Interviewer: The target is an M67 family metallopeptidase from a Nitrospinota bacterium: MRFAPEHLAMMLRHALDEYPRECVGAVIGAEGDPDRHELIKLKNVQDEMLRADPGNFDRDSRTGYFVDPREVLNLANRARNEKKRIVAFYHSHPDHDCYFSEVDYAGAVMFGEPVYPGAVYVVISVFAGKARAAEVFAWDGKTFSFSEKLSIVDA

The starting minibinder is: MSELKKEMKELAKEMMEMGGSPKDVYDAFKSFLKKNGLPTDDTSPKQIFAFAVLLMLVIREVEEEQ

Computed backbone of the complex, before any changes:
Amino acid sequence: MRFAPEHLAMMLRHALDEYPRECVGAVIGAEGDPDRHELIKLKNVQDEMLRADPGNFDRDSRTGYFVDPREVLNLANRARNEKKRIVAFYHSHPDHDCYFSEVDYAGAVMFGEPVYPGAVYVVISVFAGKARAAEVFAWDGKTFSFSEKLSIVDA
Amino acid sequence: MSELKKEMKELAKEMMEMGGSPKDVYDAFKSFLKKNGLPTDDTSPKQIFAFAVLLMLVIREVEEEQ
């Protein structure tokens, strides 16, 4: 399995807790030691950005997410200090299916290359407060494309 | 080369030391890109964010080499 069941459960819980807003977080990990992977929740500041700059931001947190760049740098620093790397980001789609959008791509790729080499993206679909699906999107050498569907337990 | 690297280090330090909102940090980076002739007018907030992260990661690697 790509993720420990406990980490997938934490992603799903985070998505449910934030519903109907998008959640966002990351997983940092050690190569060859999956037991040392850590799930890190990030703060979705999309509503704050929209309020502060409605001319530039046109979505609220129900249909978009945004993370303070300082949080991502702190995440990268923590990973390096623990001899880990960012292995995944995850976010949720309240009331929509799993897909890797143009907006997701815009945050993941710069100059034709992944911003976070080797990292995958987990998209979690939540309808009416229940997790429906979780799908992994991975770099295929040219773009991020569907890689696998994660096994989830519907409560 | 050396001057661009210096400017990137100064920006990254400024962004990490800024008090204020995530919007303030985003605006500072957008202004930096504009000042250095990089396109911002039709660049999405996600792309501007991605560039900010790449810049910070590059600076981190430079610090490791010291």

All structures and changes in binding here are predictions, not measurements.

What does the binder mutation E63K do?

Designer: Glu63, in a loop, has no lasting contact with the target. The variant scores level with the start, which remains the working design. Lysine finds no steady partner either, probably explaining why the charge reversal matters little.

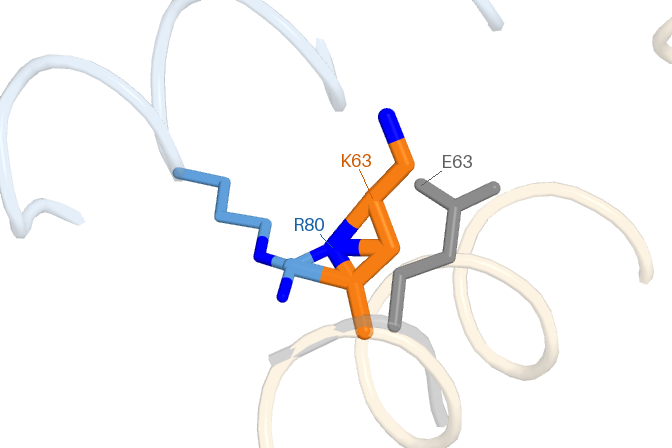
E63K near target Arg80, with the old binder overlaid on the new pose, the old side chain gray, the new orange and target residues blue. These views use one predicted model apiece and draw its polar contacts as dashes; the text follows the consensus of the predictions, so the two can differ.

Interviewer: What about F29Q, in helix 2?

Designer: Phe29 makes no consistent target contact. The mutation is predicted to boost binding and joins the working design. Gln29 rests against target Pro69, while binder Met15 and Leu38 reach target Leu73 and Phe111, respectively. The slimmer side chain may let the helices settle differently.

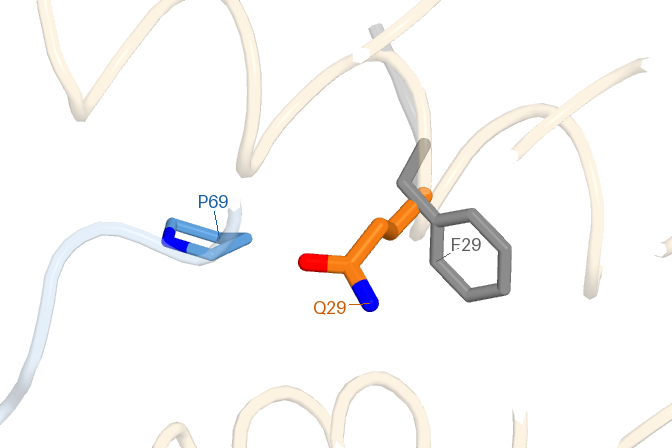
F29Q beside target Pro69.

Interviewer: And M16L, V25L and M56A together?

Designer: Met16 in helix 1 touches target Arg70 and Leu73; Val25 in helix 2, target Pro69 and Arg70; Met56 in helix 3, target Val72, Leu75, Ala76, Ile86 and Tyr116. This variant is expected to be a stronger binder, and all three mutations carry forward. Leu16 keeps target Leu73, Leu25 keeps both partners, and Ala56 only grazes the surface. Removing bulk may ease the fit against the target helix, though no mutation can be credited alone.

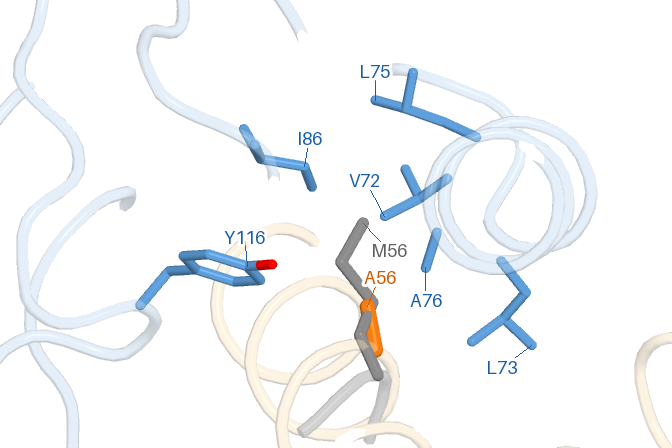
M56A with target Val72, Leu73, Ala76 and Tyr116.

Interviewer: How do P22E, F49S and A56L fare?

Designer: Pro22, starting helix 2, meets target Val45, Glu48 and Asp68. Phe49, in helix 3, lies among target Tyr65, Phe66, Val67, Val72, Phe89 and Gly107, while Ala56 makes only light contact. The variant scores far below the working design. The binder shifts: Glu22 forms a salt bridge with target Arg70, Ser49 meets target Phe66 and Pro69, and Leu56 meets target Leu73. Helix 1 loses its hold on that leucine, which may outweigh the new bridge.

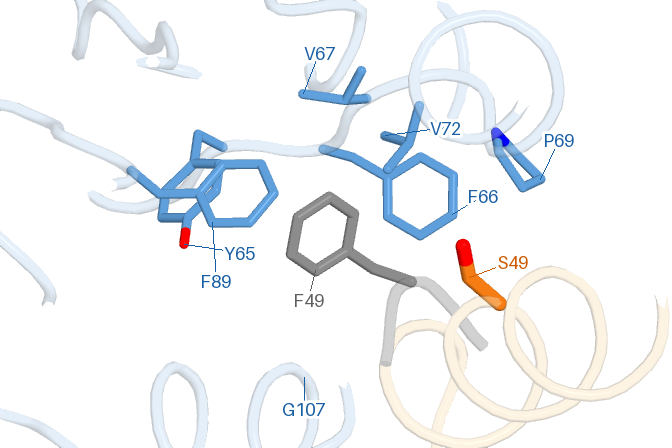
F49S amid target Tyr65, Phe66, Val67 and Pro69.

Interviewer: What happens with L16T, K23L and A50I?

Designer: Leu16 covers target Leu73, Lys23 forms a salt bridge with target Asp53, and Ala50 sits against target Gly107. The set is predicted to weaken binding greatly. No reliable pose emerges, so a lost charge pair and crowding at the glycine are only possible causes.

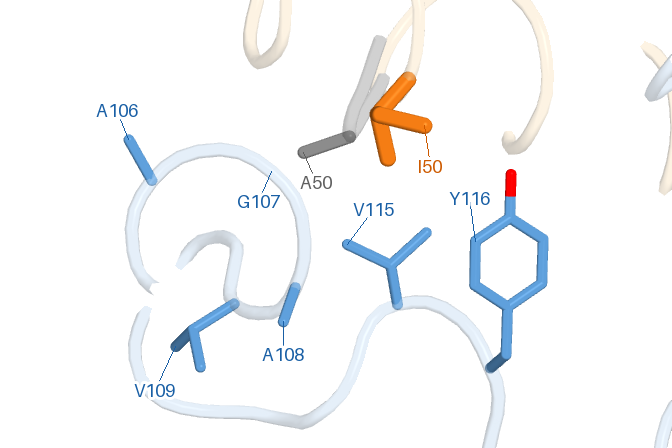
A50I with target Gly107 and its neighbours.

Interviewer: What about S21Y, A56G and I59T?

Designer: All three original residues merely brush the target: loop residue Ser21 at target Arg70, Ala56 and Ile59 around target Leu73. A much weaker binder is expected. Tyr21 and Gly56 skim that leucine, Thr59 makes no steady contact, and the pose moves. Binder Gly20 loses its backbone hydrogen bond to target Arg70, and helix 1 loses packing, both plausible costs.

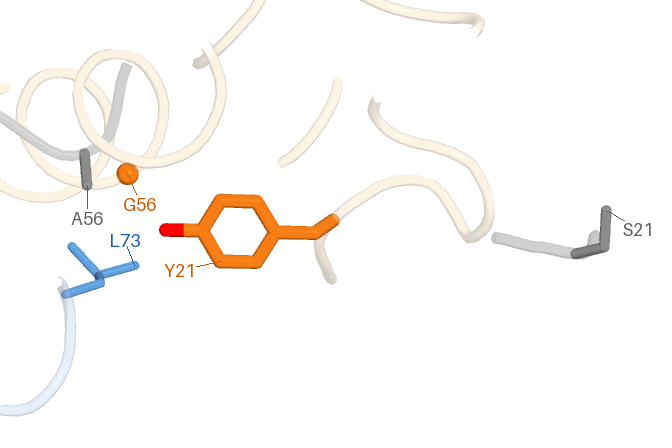
S21Y and A56G near target Leu73, with the old binder overlaid on the new pose.

Interviewer: And M15W, S21D and V53L?

Designer: Met15 lies on target Pro69 and Leu73, Ser21 grazes target Arg70, and Val53 fits against target Phe89, Val115 and Tyr116. These mutations are predicted to diminish binding sharply. The larger side chains may overfill their sites, but there is no dependable pose to confirm that.

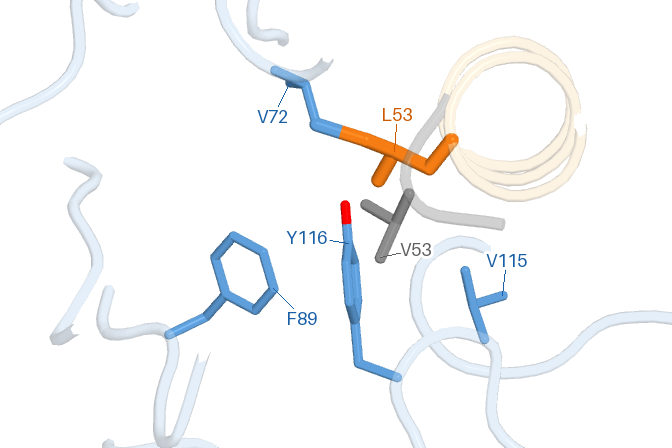
V53L among target Val72, Phe89, Val115 and Tyr116.

Interviewer: What do K23L, Q29A and L57Q do?

Designer: Lys23 pairs with target Asp53, Gln29 touches target Pro69, and Leu57 lies against target Tyr116 and Pro117. The variant scores far below the working design, and its placement is uncertain. Both variants containing K23L fare badly, suggesting that the salt bridge matters, though neither isolates it.

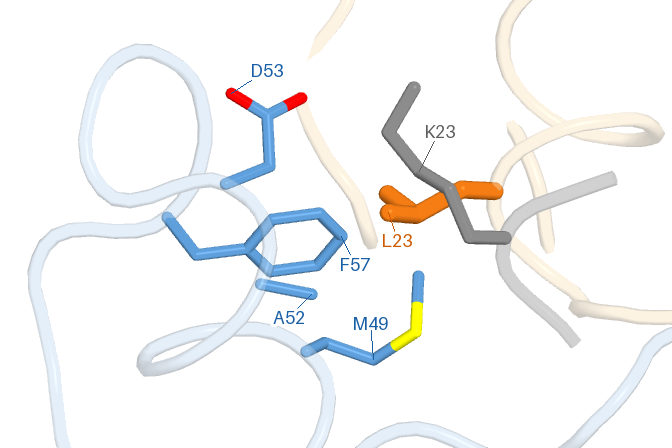
K23L with target Met49, Ala52, Asp53 and Phe57.

Interviewer: How about L25M, L55F and A56D?

Designer: Leu25 contacts target Pro69 and Arg70, while Leu55 and Ala56 lightly touch target Leu73. This is expected to be a far weaker binder. Met25 keeps its partners, but Phe55 and Asp56 have no steady ones, and the binder shifts, losing hydrogen bonds to target Arg70 and Tyr65. A carboxylate beside a nonpolar patch may be partly responsible.

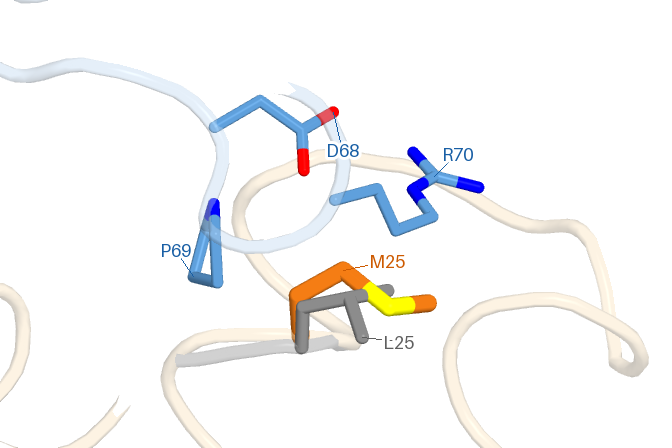
L25M beside target Asp68, Pro69 and Arg70.

Interviewer: What does F49Q do alone?

Designer: Phe49 has broad contacts around target Phe66 and Val67. Predicted binding is about unchanged, so phenylalanine stays. Gln49 touches fewer residues but keeps those two and hydrogen-bonds to the backbone of target Val67, which may offset the lost packing.

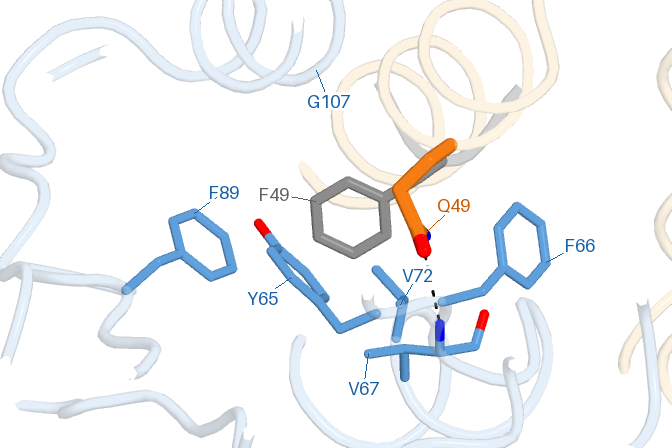
F49Q with target Tyr65, Phe66, Val67 and Phe89.

Interviewer: And A52F?

Designer: Ala52, in helix 3, sits against target Pro69 and Val72. The mutation is predicted to weaken binding severely. Phe52 reaches target Pro69 and Leu73, but binder Gln47 loses its hydrogen bonds to the backbone of target Ala106 and Val109. The ring probably needs more room than the site offers, disturbing the helix farther along.

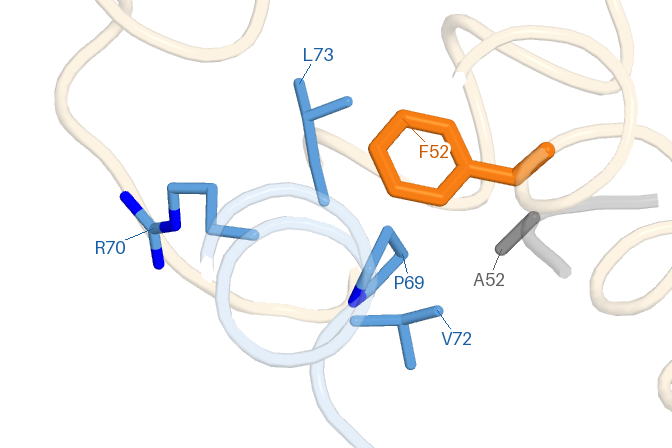
A52F near target Pro69, Arg70, Val72 and Leu73.

Interviewer: What comes of T40A, A52S and L57Y?

Designer: Loop residue Thr40 has no stable target contact, Ala52 meets target Pro69 and Val72, and Leu57 meets target Tyr116 and Pro117. The variant scores above the working design and replaces it. Ala40 stays free, Ser52 and Tyr57 keep the same partners, and binder Ile59 gains contact with target Leu73 and Ala76. Serine remains small, and tyrosine may suit the neighbouring rings, but their contributions cannot be separated.

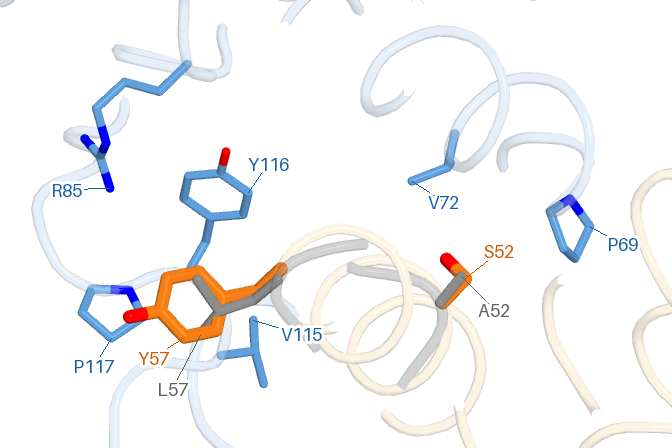
L57Y and A52S with target Pro69, Val72, Tyr116 and Pro117.

Interviewer: What about P22V?

Designer: Pro22 touches target Val45, Glu48 and Asp68. The variant scores about the same, and proline is retained. Val22 meets target Met49, Phe66 and Asp68, apparently trading one small patch for a comparable one.

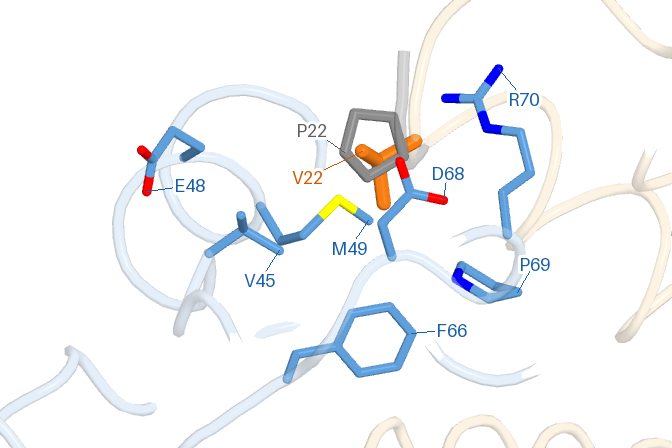
P22V among target Val45, Glu48, Met49, Phe66 and Asp68.

Interviewer: And M18E, L25I and E63D?

Designer: The backbone of loop residue Met18 hydrogen-bonds to target Arg70, Leu25 lies on target Pro69 and Arg70, and Glu63 has no steady partner. The combination is predicted to diminish binding. The new residues keep the same contacts, and little changes elsewhere, so the contacts do not explain the decline.

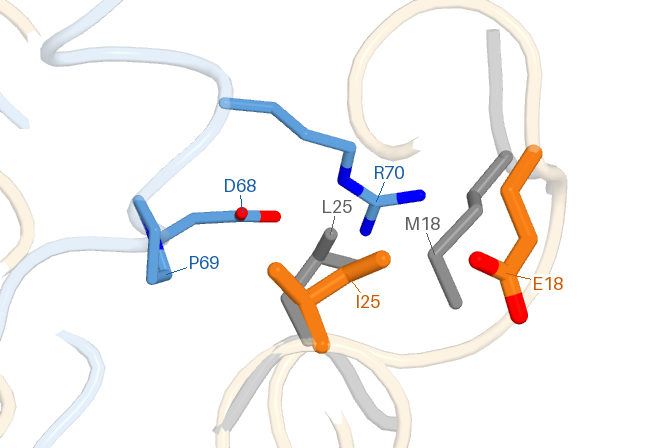
L25I and M18E beside target Asp68, Pro69 and Arg70.

Interviewer: How does P22V fare with L54K and E64D?

Designer: Pro22 has the partners just described, Leu54 touches target Phe111 and Val115, and Glu64 has no lasting contact. Binding is predicted to hold steady, and the working design stands. Val22 repeats its trade, Asp64 stays free, and Lys54 keeps only target Val115. Lysine's hydrocarbon stem may partly stand in for leucine.

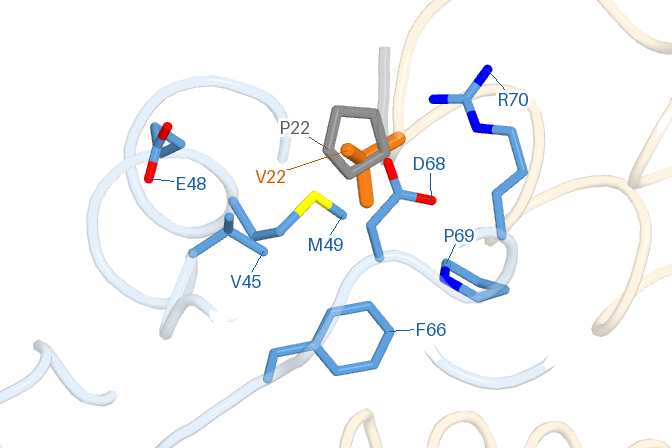
P22V with target Val45, Met49, Phe66 and Asp68.

Interviewer: What happens with G20A, S21G and Q29R?

Designer: Gly20 hydrogen-bonds through its backbone to target Arg70, Ser21 skims target Glu48 and Arg70, and Gln29 rests on target Pro69. A much weaker binder is expected, with no trustworthy pose. Moving the glycine could distort the loop, and arginine may fit poorly, but both ideas are conjecture.

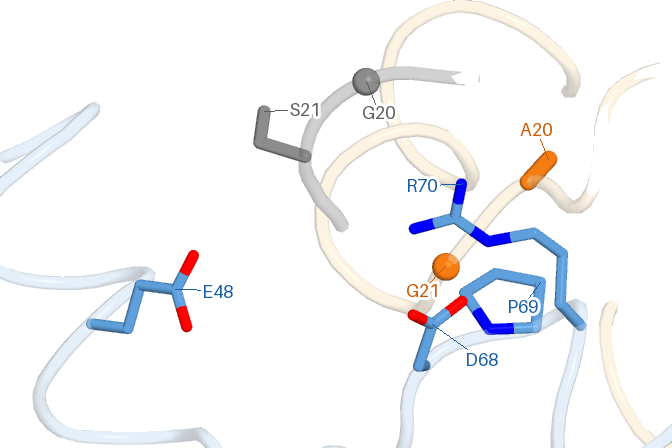
G20A and S21G near target Glu48 and Arg70, with the variant overlaid on the earlier design's pose.

Interviewer: And F51V, L55F and A56E?

Designer: Phe51 lies against target Met110, while Leu55 and Ala56 graze the area around target Leu73. The variant scores far below the working design. Val51 and Phe55 keep those contacts and Glu56 meets target Ala76, but binder Gln47 loses its bonds to the target backbone. Added bulk and charge may unsettle helix 3.

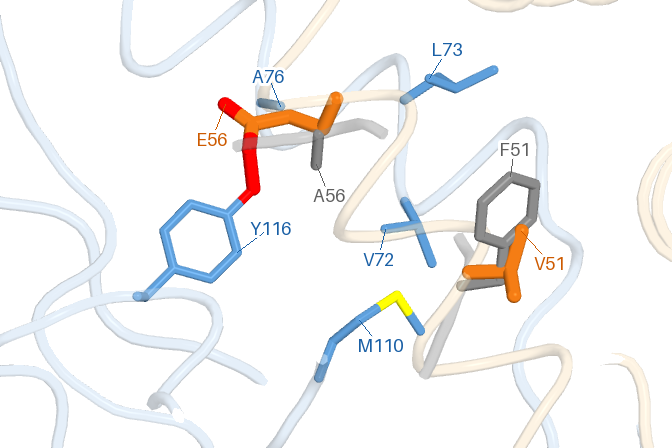
A56E and F51V with target Leu73, Ala76 and Met110.

Interviewer: Which design comes out best overall?

Designer: The one carrying M16L, V25L, F29Q, T40A, A52S, M56A and L57Y. It is expected to be a far stronger binder than the start, and its interface is predicted with confidence.

Its sequence is: MSELKKEMKELAKEMLEMGGSPKDLYDAQKSFLKKNGLPADDTSPKQIFAFSVLLAYVIREVEEEQ

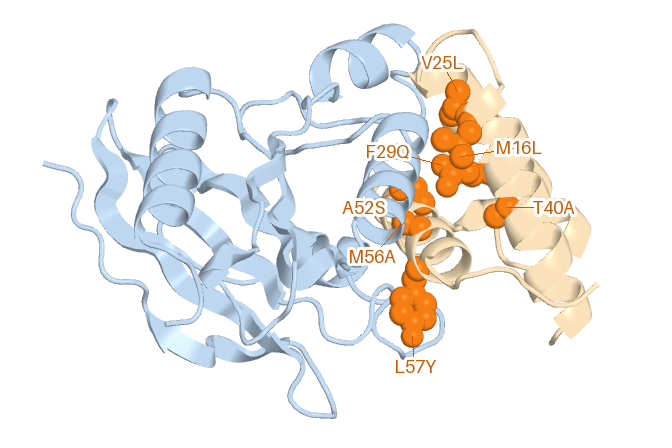
The whole final complex, with the target pale blue, the binder pale orange and side chains that differ from the start as orange spheres.

Interviewer: What does this target want from a binder?

Designer: The predictions favor covering target Pro69 and Leu73 with medium-sized, uncharged side chains, supplied by binder Met15, Leu16, Leu25 and Gln29. Only that glutamine shows a benefit on its own. The better designs also keep their polar anchors: the backbone of binder residues 18 and 20 to target Arg70, binder Lys23 to target Asp53, and binder Lys46 and Gln47 to the target backbone.

Along binder helix 3, they favor small residues at 50, 52 and 56, valine at 53, and tyrosine at 57 against target Tyr116 and Pro117. There is some freedom elsewhere in the binder, since 22 accepts valine, 49 glutamine and, in combination, 54 lysine.

The clearest thing to avoid is a bulky ring at binder position 52. The predictions also disfavor acidic residues at 56, larger ones at 50 or 53, replacing Lys23 with leucine, and remodelling the loop around Gly20, although those warnings rest on combined mutations.